The target is Plasmid stabilization system, a protein from Candidatus Gottesmanbacteria, and the binder is a nanobody; numbering runs straight along each chain as shown.

Target: MPLILPIGKKIHKQIKKYSLQKKFDKQTKLLILNPNHSSLNLEILEPKHRCVYSFRLDRKFRALCLFDIQKQTIEIIKITVHYQ
Starting binder, the first parent sequence: EVQLVESGGGLVQPGGSLRLSCAASGRTFNPLLMGWYRQAPGKGRELVAGINTFGGQTGYADSVKGRFTISRDNAKNTLYLQMNSLRPEDTAVYYCAFPGASYSSGYYYFVQYWGQGTLVTVSS

In silico complex, binder last:
């Protein structure tokens, strides 16, 4: 049973467009195995009851995800550009 | 490889309590999501309780809410399930699950590590 749900077409396009595949793989490993790692910078976004989290991909980009504790799944919902 | 060892199962009367433990052998780490599952005879495996280790957020199946509590000890990397007010329908083999990652052919794969299970029998 996959812990991270299949990545949608839009997310795949963004990963390819910005050449983020290696960073995405590295940071999702940290998300699963060591979420307190400083390079991940995991944060819960307001309002907290929506269970939307943000984590760093690199200096410029972050990913948003939903945690579903009942299903034990993580869905990547957006890749955002961080202010430089 | 990580092996998970569950303990604490046994025979108990209705209304009784048990505390299950799950420890990883071979290494320690702080995985994001952990859970307890159970499988009753002739049924599929179902999630009983889960925990998000980052914020301590927990989730429970409706059938166990208010009676079961999932928790963990960060220092020991051990997952617990406190089961109170046990009922005959809670009879099942209980499994813990921890996520892992494997590297093959230049890619990381996420896998679920499972224990061998611990039997809980609730009967008069």
């Amino acid at each position: 049973m996959p812990l991270i749900l299949p990545i949608g077409k839009k997310i795949h396009k963004q990963i390819k467009k910005y050449s983020l595949q290696k960073k995405f793989d590295k940071q999702t490993k940290l998300l699963i195995l060591n979420p307190n790692h400083s390079s991940l910078n995991l944060e819960i976004l307001e309002p907290k009851h929506r269970c939307v989290y943000s984590f760093r991909l690199d200096r410029k980009f972050r990913a948003l995800c939903l945690f579903d504790i009942q299903k034990q799944t993580i869905e990547i919902i957006k890749i955002t550009v961080h202010y430089q | 490889e990580v092996q998970l060892v569950e303990s604490g199962g046994g025979l108990v009367q209705p209304g009784g309590s048990l505390r299950l433990s799950c420890a990883a052998s071979g290494r320690t780490f702080n995985p994001l999501l952990m859970g307890w599952y159970r499988q009753a005879p002739g049924k599929g495996r179902e999630l009983v309780a889960g925990i998000n280790t980052f914020g301590g957020q927990t989730g429970y199946a409706d059938s166990v809410k208010g009676r079961f509590t999932i928790s963990r000890d960060n220092a020991k990397n051990t997952l617990y399930l406190q089961m109170n007010s046990l009922r005959p329908e809670d009879t099942a083999v209980y499994y813990c699950a921890f996520p892992g990652a494997s590297y093959s052919s230049g890619y990381y794969y996420f896998v679920q590590y499972w224990g061998q299970g611990t039997l809980v029998t609730v009967s008069s």

Every structure and every binding outcome below is computed; none has been measured.

## Design 1: Y107T and F110M

**Problem.** Two changes fall in the binder's CDR3. Tyr107 has no lasting contact with the target, while Phe110 packs against the target's helical Ile32. What's the predicted binding outcome of Y107T with F110M?

**Solution.** No meaningful shift is predicted, so the parent sequence is kept. The new Thr107 packs on the target's Pro2. Met110 settles against Leu3 and Gln72 and pairs backbone to backbone with Met1. Elsewhere, binder residues Leu33 and Leu47 lose packing on Ile74 and Gln72. Gains and losses probably offset each other.

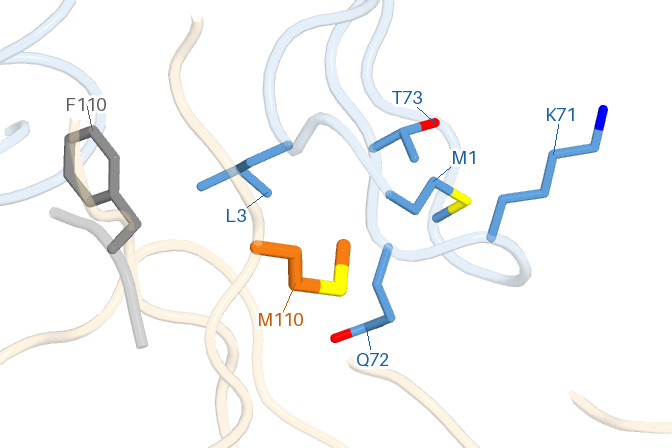
Close-up of F110M, with the old side chain in gray, the new one in orange and target residues Met1, Leu3, Lys71, Gln72 and Thr73 in blue; the old binder is laid onto the new pose. Dashes in these pictures mark polar contacts in a single prediction; the text goes by what most predictions agree on, which may be fewer bonds.

## Design 2: L33N and F54L

**Problem.** In CDR1, the binder's Leu33 packs on the target's Gln72 and Ile74, on a strand. In CDR2, Phe54 packs on the target's Leu42 and Tyr53. What is the expected affinity change for the variant carrying L33N and F54L?

**Solution.** A large decrease is predicted, and neither change is carried forward. The model offers no placement firm enough to read new contacts from. Asparagine is polar where leucine is greasy, and leucine lacks phenylalanine's ring, so either change could plausibly hurt; the pair cannot say which matters more.

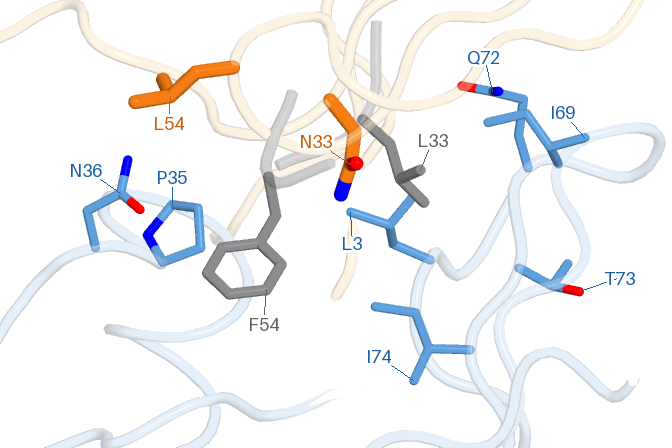
Close-up of L33N and F54L, laid onto the earlier design's pose, with target residues Leu3, Pro35, Asn36, Ile69, Gln72, Thr73 and Ile74.

## Design 3: L33S and F110L

**Problem.** The binder's Leu33, packed on the target's Gln72 and Ile74, becomes serine. Phe110 in CDR3, packed on Ile32, becomes leucine. Is it true, as my colleague thinks, that this variant of the binder is predicted to bind the target more poorly than the parent sequence? I would value your opinion.

**Solution.** Yes, your colleague is right, as far as the prediction goes, and the parent sequence stands. No reliable pose shows what the new residues touch. Serine is small and polar, so it probably cannot replace leucine's greasy packing, though F110L may share the blame.

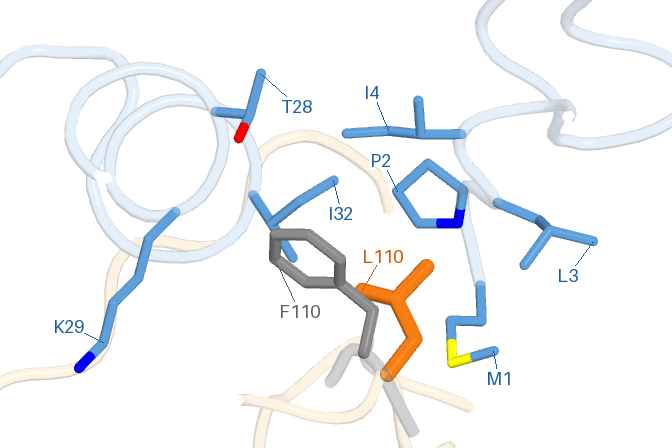
Close-up of F110L, with target residues Met1, Pro2, Leu3, Ile4, Thr28, Lys29 and Ile32.

## Design 4: L32H

**Problem.** The binder's Leu32, in CDR1, packs on the target's Leu31, Ile32, Pro35 and Phe67. Its backbone also hydrogen-bonds with the backbone of Ile32. What's the predicted binding outcome of L32H?

**Solution.** A reduction, and a large one, is predicted; Leu32 stays. The contacts of His32 cannot be read with confidence. This change stands alone, so the predicted loss belongs to it. The likely reason is that histidine brings a polar ring to a pocket lined with greasy side chains.

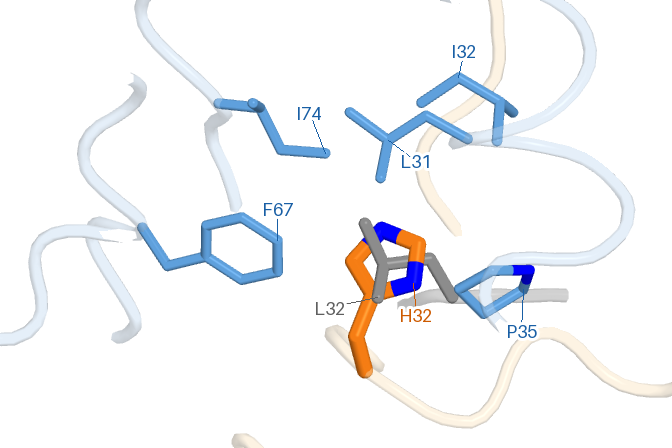
Close-up of L32H, with target residues Leu31, Ile32, Pro35, Phe67 and Ile74.

## Design 5: G50D and A101V

**Problem.** The binder's Gly50, in CDR2, only grazes the target's Ile69 and Gln72. Ala101, in CDR3, packs on the target's Leu33. What is the expected affinity change for the variant with G50D and A101V?

**Solution.** A decrease is predicted, so both original residues remain. The modelled complex is too uncertain to list new contacts. Aspartate puts a negative charge and extra bulk close to greasy Ile69, which may be unwelcome. Valine is also larger than alanine, and the two effects are not separated here.

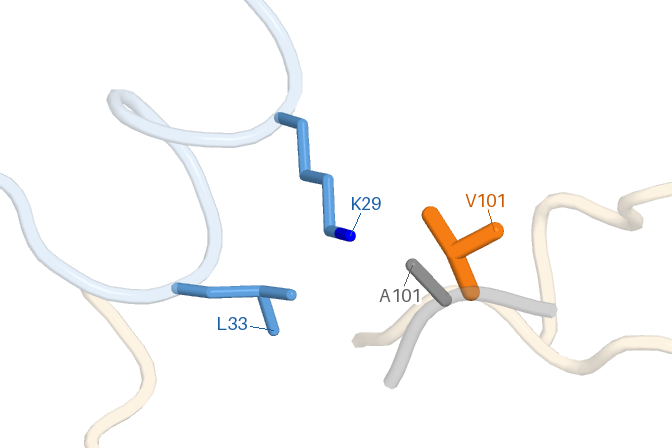
Close-up of A101V, laid onto the earlier design's pose, with target residues Lys29 and Leu33.

## Design 6: N52R and Y108W

**Problem.** In CDR2, the binder's Asn52 hydrogen-bonds to the target's Tyr53 and packs on Phe67. In CDR3, Tyr108 packs on Lys29. Is it true, as my colleague thinks, that the variant with N52R and Y108W is predicted to bind the target more poorly than the parent sequence? I would value your opinion.

**Solution.** Yes, and by a wide margin in the prediction; the parent sequence does not change. No dependable pose emerges for either new residue. Arginine is long and charged, a doubtful partner for Phe67, but the tryptophan could equally contribute.

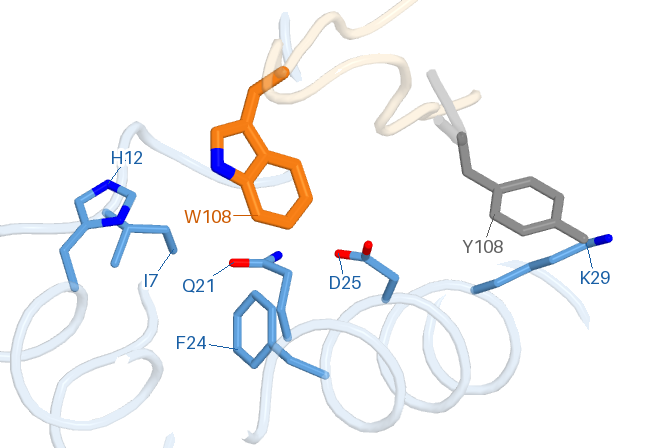
Close-up of Y108W, laid onto the earlier design's pose, with target residues Ile7, His12, Gln21, Phe24, Asp25 and Lys29.

## Design 7: T58G and G59L

**Problem.** These neighbours sit at the end of the binder's CDR2. Thr58 makes slight contact with the target's Ile69, and Gly59 does the same with Ile69 and Gln70, all in a loop. What's the predicted binding outcome of T58G with G59L?

**Solution.** A large reduction is predicted, and the parent sequence keeps Thr58 and Gly59. The new contacts cannot be resolved. Glycine has no side chain, so leucine at 59 may be too bulky for a spot already close to the target. The loss of threonine could add to the harm.

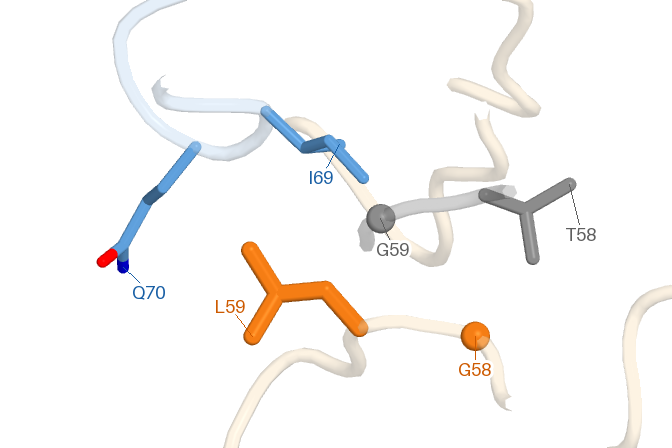
Close-up of G59L and T58G, with target residues Ile69 and Gln70.

## Design 8: G59R and F110V

**Problem.** The binder's Gly59, lightly touching the target's Ile69 and Gln70, becomes arginine. Phe110, packed on Ile32, becomes valine. What is the expected affinity change for this variant?

**Solution.** A decrease is predicted, and neither change is adopted. Again the model commits to no clear set of contacts. As with leucine in the previous design, a large side chain replaces none at position 59, and crowding is a reasonable suspicion. Valine's smaller size at 110 is a second suspect.

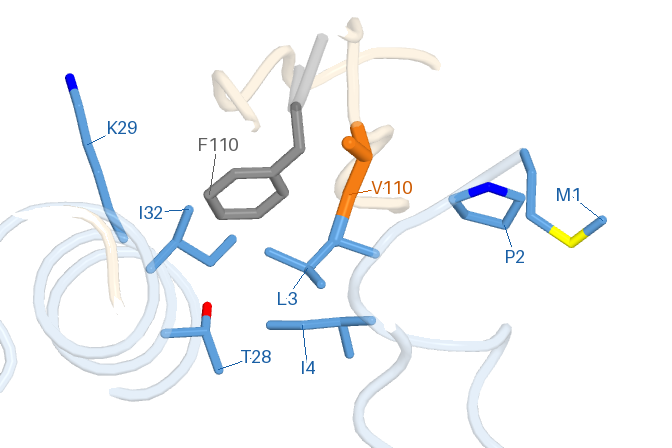
Close-up of F110V, with target residues Met1, Pro2, Leu3, Ile4, Thr28, Lys29 and Ile32.

## Design 9: L32Y

**Problem.** The binder's Leu32 is changed again, this time to tyrosine. The leucine packs on the target's Leu31, Ile32, Pro35 and Phe67, with a backbone-to-backbone hydrogen bond to Ile32. Is it true, as my colleague thinks, that the L32Y variant is predicted to bind the target more poorly than the parent sequence? I would value your opinion.

**Solution.** Yes, much more poorly by the prediction, and Leu32 is retained. Where Tyr32 would rest is not modelled with confidence. Like histidine, tyrosine has a ring with a polar group, and the site seems to prefer leucine's compact, wholly greasy side chain.

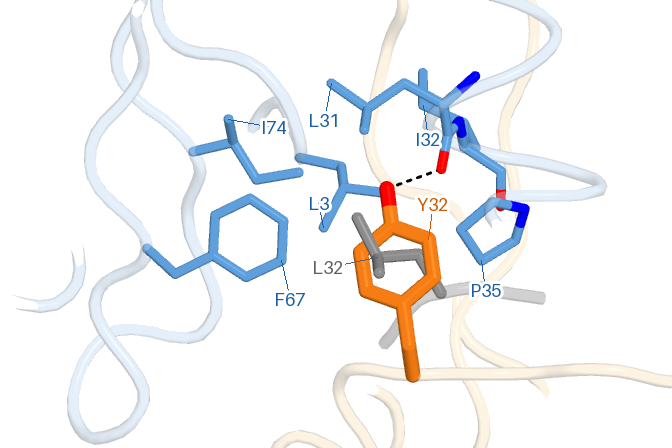
Close-up of L32Y, with target residues Leu3, Leu31, Ile32, Pro35, Phe67 and Ile74.

## Design 10: F110N

**Problem.** Phe110, in the binder's CDR3, packs on the target's Ile32. Here it alone changes, to asparagine. What's the predicted binding outcome of F110N?

**Solution.** No meaningful shift is predicted, and the parent sequence keeps Phe110. Asn110 only skims the target's Met1, Leu3 and Gln72. The binder's Leu32 also loses its packing on Ile32, and Leu33 its packing on Ile74. These contacts look poorer, so they do not explain why the prediction holds steady.

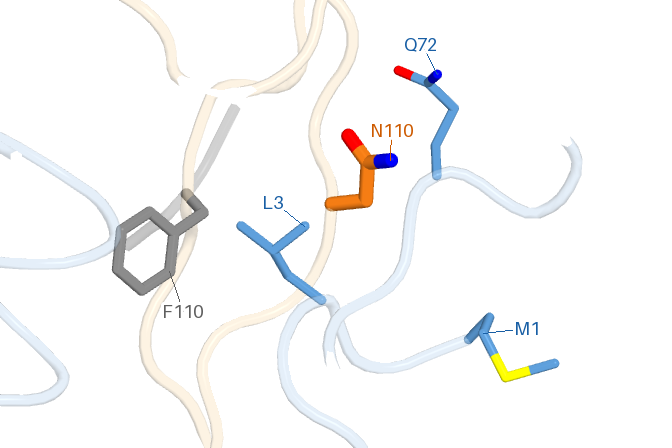
Close-up of F110N, with the old binder laid onto the new pose and target residues Met1, Leu3 and Gln72.

## Design 11: N52L and S104N

**Problem.** The binder's Asn52 hydrogen-bonds to the target's Tyr53 and packs on Phe67. Ser104, in CDR3, has no steady contact with the target. What is the expected affinity change for the variant with N52L and S104N?

**Solution.** An increase is predicted, and both changes join the parent sequence. Leu52 packs on Tyr53, Phe67 and Ile69, while Asn104 still has no steady contact. Greasy leucine probably suits these largely greasy neighbours better than asparagine does, but the two changes were not tested apart.

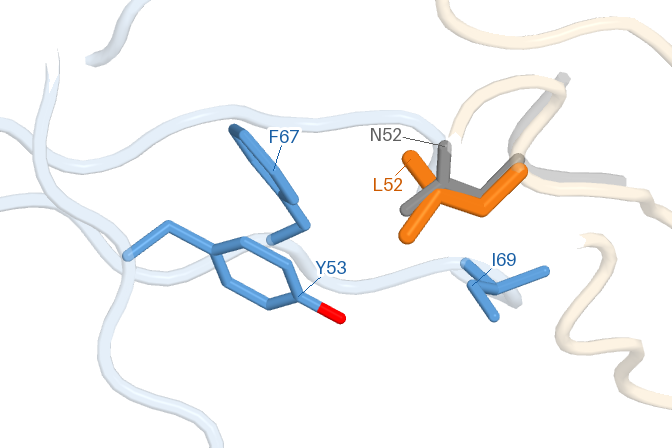
Close-up of N52L, with target residues Tyr53, Phe67 and Ile69.

## Design 12: P31A

**Problem.** Pro31, in the binder's CDR1, lightly touches the target's Ile32, Leu33 and Pro35. Is it true, as my colleague thinks, that the P31A variant is predicted to bind the target more poorly than the parent sequence? I would value your opinion.

**Solution.** Yes, the prediction agrees with your colleague, and Pro31 stays. Ala31 touches only Ile32, and the neighbouring Leu32 stops packing on that same residue. Two gains do not make up for this: Phe54's backbone hydrogen-bonds to Tyr53, and Gln57 packs on Cys51. Alanine's smaller size likely leaves less to press on the target.

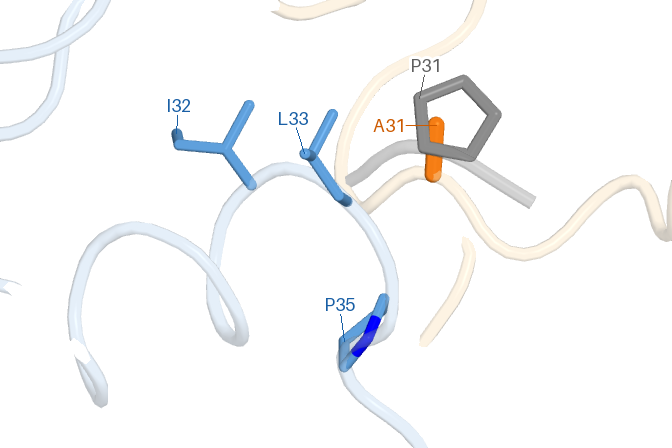
Close-up of P31A, with target residues Ile32, Leu33 and Pro35.

## Design 13: F54L and T58N

**Problem.** In the binder's CDR2, Phe54 packs on the target's Leu42 and Tyr53, and Thr58 just reaches Ile69. What's the predicted binding outcome of F54L with T58N?

**Solution.** A reduction is predicted, and the parent sequence is unchanged. Leu54 and Asn58 touch the same target residues as before. The binder gains hydrogen bonds from Tyr37 to Gln72 and from Gly55's backbone to Tyr53, and Leu52 packs on Cys51. However, Leu32 loses its backbone bond with Ile32 and its packing on Ile32 and Ile74, which may outweigh the gains.

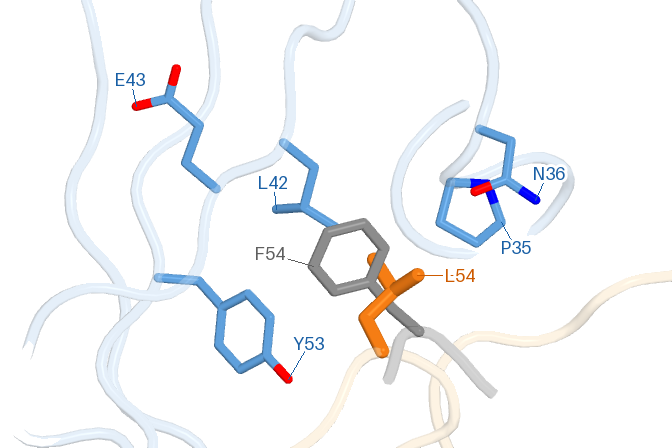
Close-up of F54L, with target residues Pro35, Asn36, Leu42, Glu43 and Tyr53.

## Design 14: Y109R

**Problem.** Tyr109, in the binder's CDR3, packs on the target's Pro2, near the start of its chain. What is the expected affinity change for the Y109R variant?

**Solution.** An increase is predicted, and Arg109 enters the parent sequence. Yet the arginine has no lasting contact with the target, so a contact is lost and none visibly replaces it. The contacts do not explain the gain.

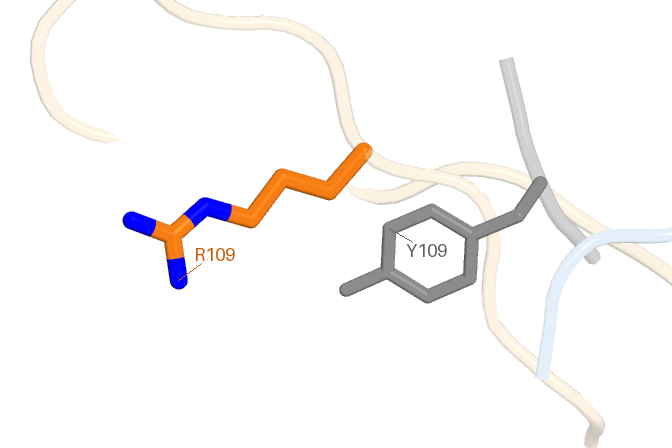
Close-up of Y109R, with the old binder laid onto the new pose; no target residue is close enough to be drawn.

## Design 15: A101S and F110M

**Problem.** Both changes are in the binder's CDR3. Ala101 slightly touches the target's Leu33, and Phe110 packs on Ile32. Is it true, as my colleague thinks, that the variant with A101S and F110M is predicted to bind the target more poorly than the parent sequence? I would value your opinion.

**Solution.** No, it is predicted to bind more strongly, and both changes are carried forward. Ser101 keeps its slight touch on Leu33. Met110 packs on Met1, Lys29, Ile32 and Leu33, perhaps because its flexible, greasy chain can follow several neighbours. F110M brought no predicted gain beside Y107T, so its share here remains open.

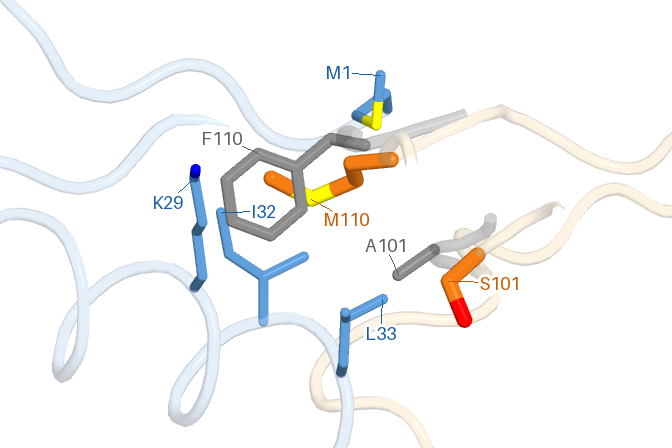
Close-up of F110M and A101S, with the old binder laid onto the new pose and target residues Met1, Lys29, Ile32 and Leu33.

## Design 16: Q57E and T58I

**Problem.** In the binder's CDR2, Gln57 packs on the target's Ile69, and Thr58 lightly touches the same residue. What's the predicted binding outcome of Q57E with T58I?

**Solution.** A large reduction is predicted, and both changes are dropped. Glu57 merely grazes Tyr53 and Ile69, and Ile58 has only a light touch on Ile69. Tyr37 gains a hydrogen bond to Gln72, but Leu32 loses Ile74 and Leu33 loses Ile69. Glutamate's negative charge probably sits badly against greasy Ile69, though T58I may contribute.

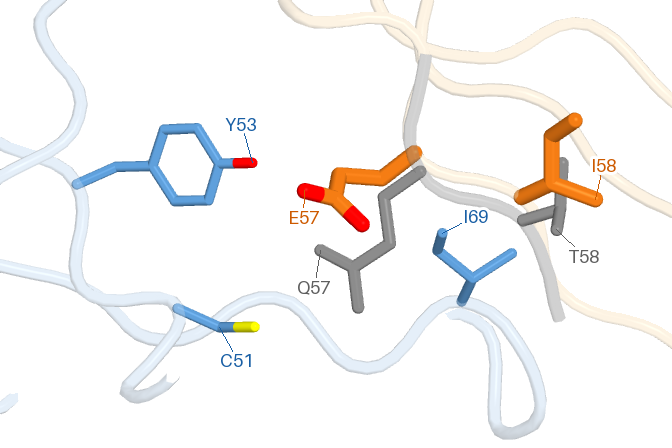
Close-up of Q57E and T58I, with target residues Cys51, Tyr53 and Ile69.

## The resulting binder

The best design overall is the parent sequence left by Design 15. It carries N52L, S104N, Y109R, A101S and F110M, and is predicted to bind far better than the starting binder, with moderate confidence in its modelled interface.

Final binder: EVQLVESGGGLVQPGGSLRLSCAASGRTFNPLLMGWYRQAPGKGRELVAGILTFGGQTGYADSVKGRFTISRDNAKNTLYLQMNSLRPEDTAVYYCAFPGSSYNSGYYRMVQYWGQGTLVTVSS

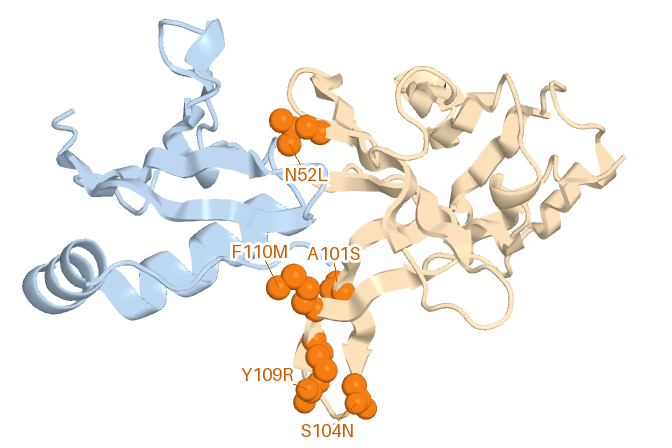
The whole final complex, with the target in pale blue, the binder in pale orange, and the side chains that differ from the start as orange spheres.

## What this target wants from a binder

The predictions favor a greasy centre built on the binder's CDR1. Leucine at 32 is the clearest need: histidine and tyrosine each fail badly there on their own. Leucine at 33 also looks valuable, since both polar replacements fare worse, though always alongside another change. Proline at 31 is preferred to alanine.

In CDR2, leucine at 52 suits Tyr53, Phe67 and Ile69, and phenylalanine at 54 looks worth keeping; both lessons come from paired changes. Around Ile69, the predictions advise against a large side chain at 59, a negative charge at 50 or 57, and casual changes at 58, again with the partners' effects unseparated.

CDR3 is more forgiving. Position 110 accepts asparagine or methionine, with methionine in the best design, while leucine and valine appear only in weaker pairs. Arginine at 109 is favored for reasons the contacts do not show.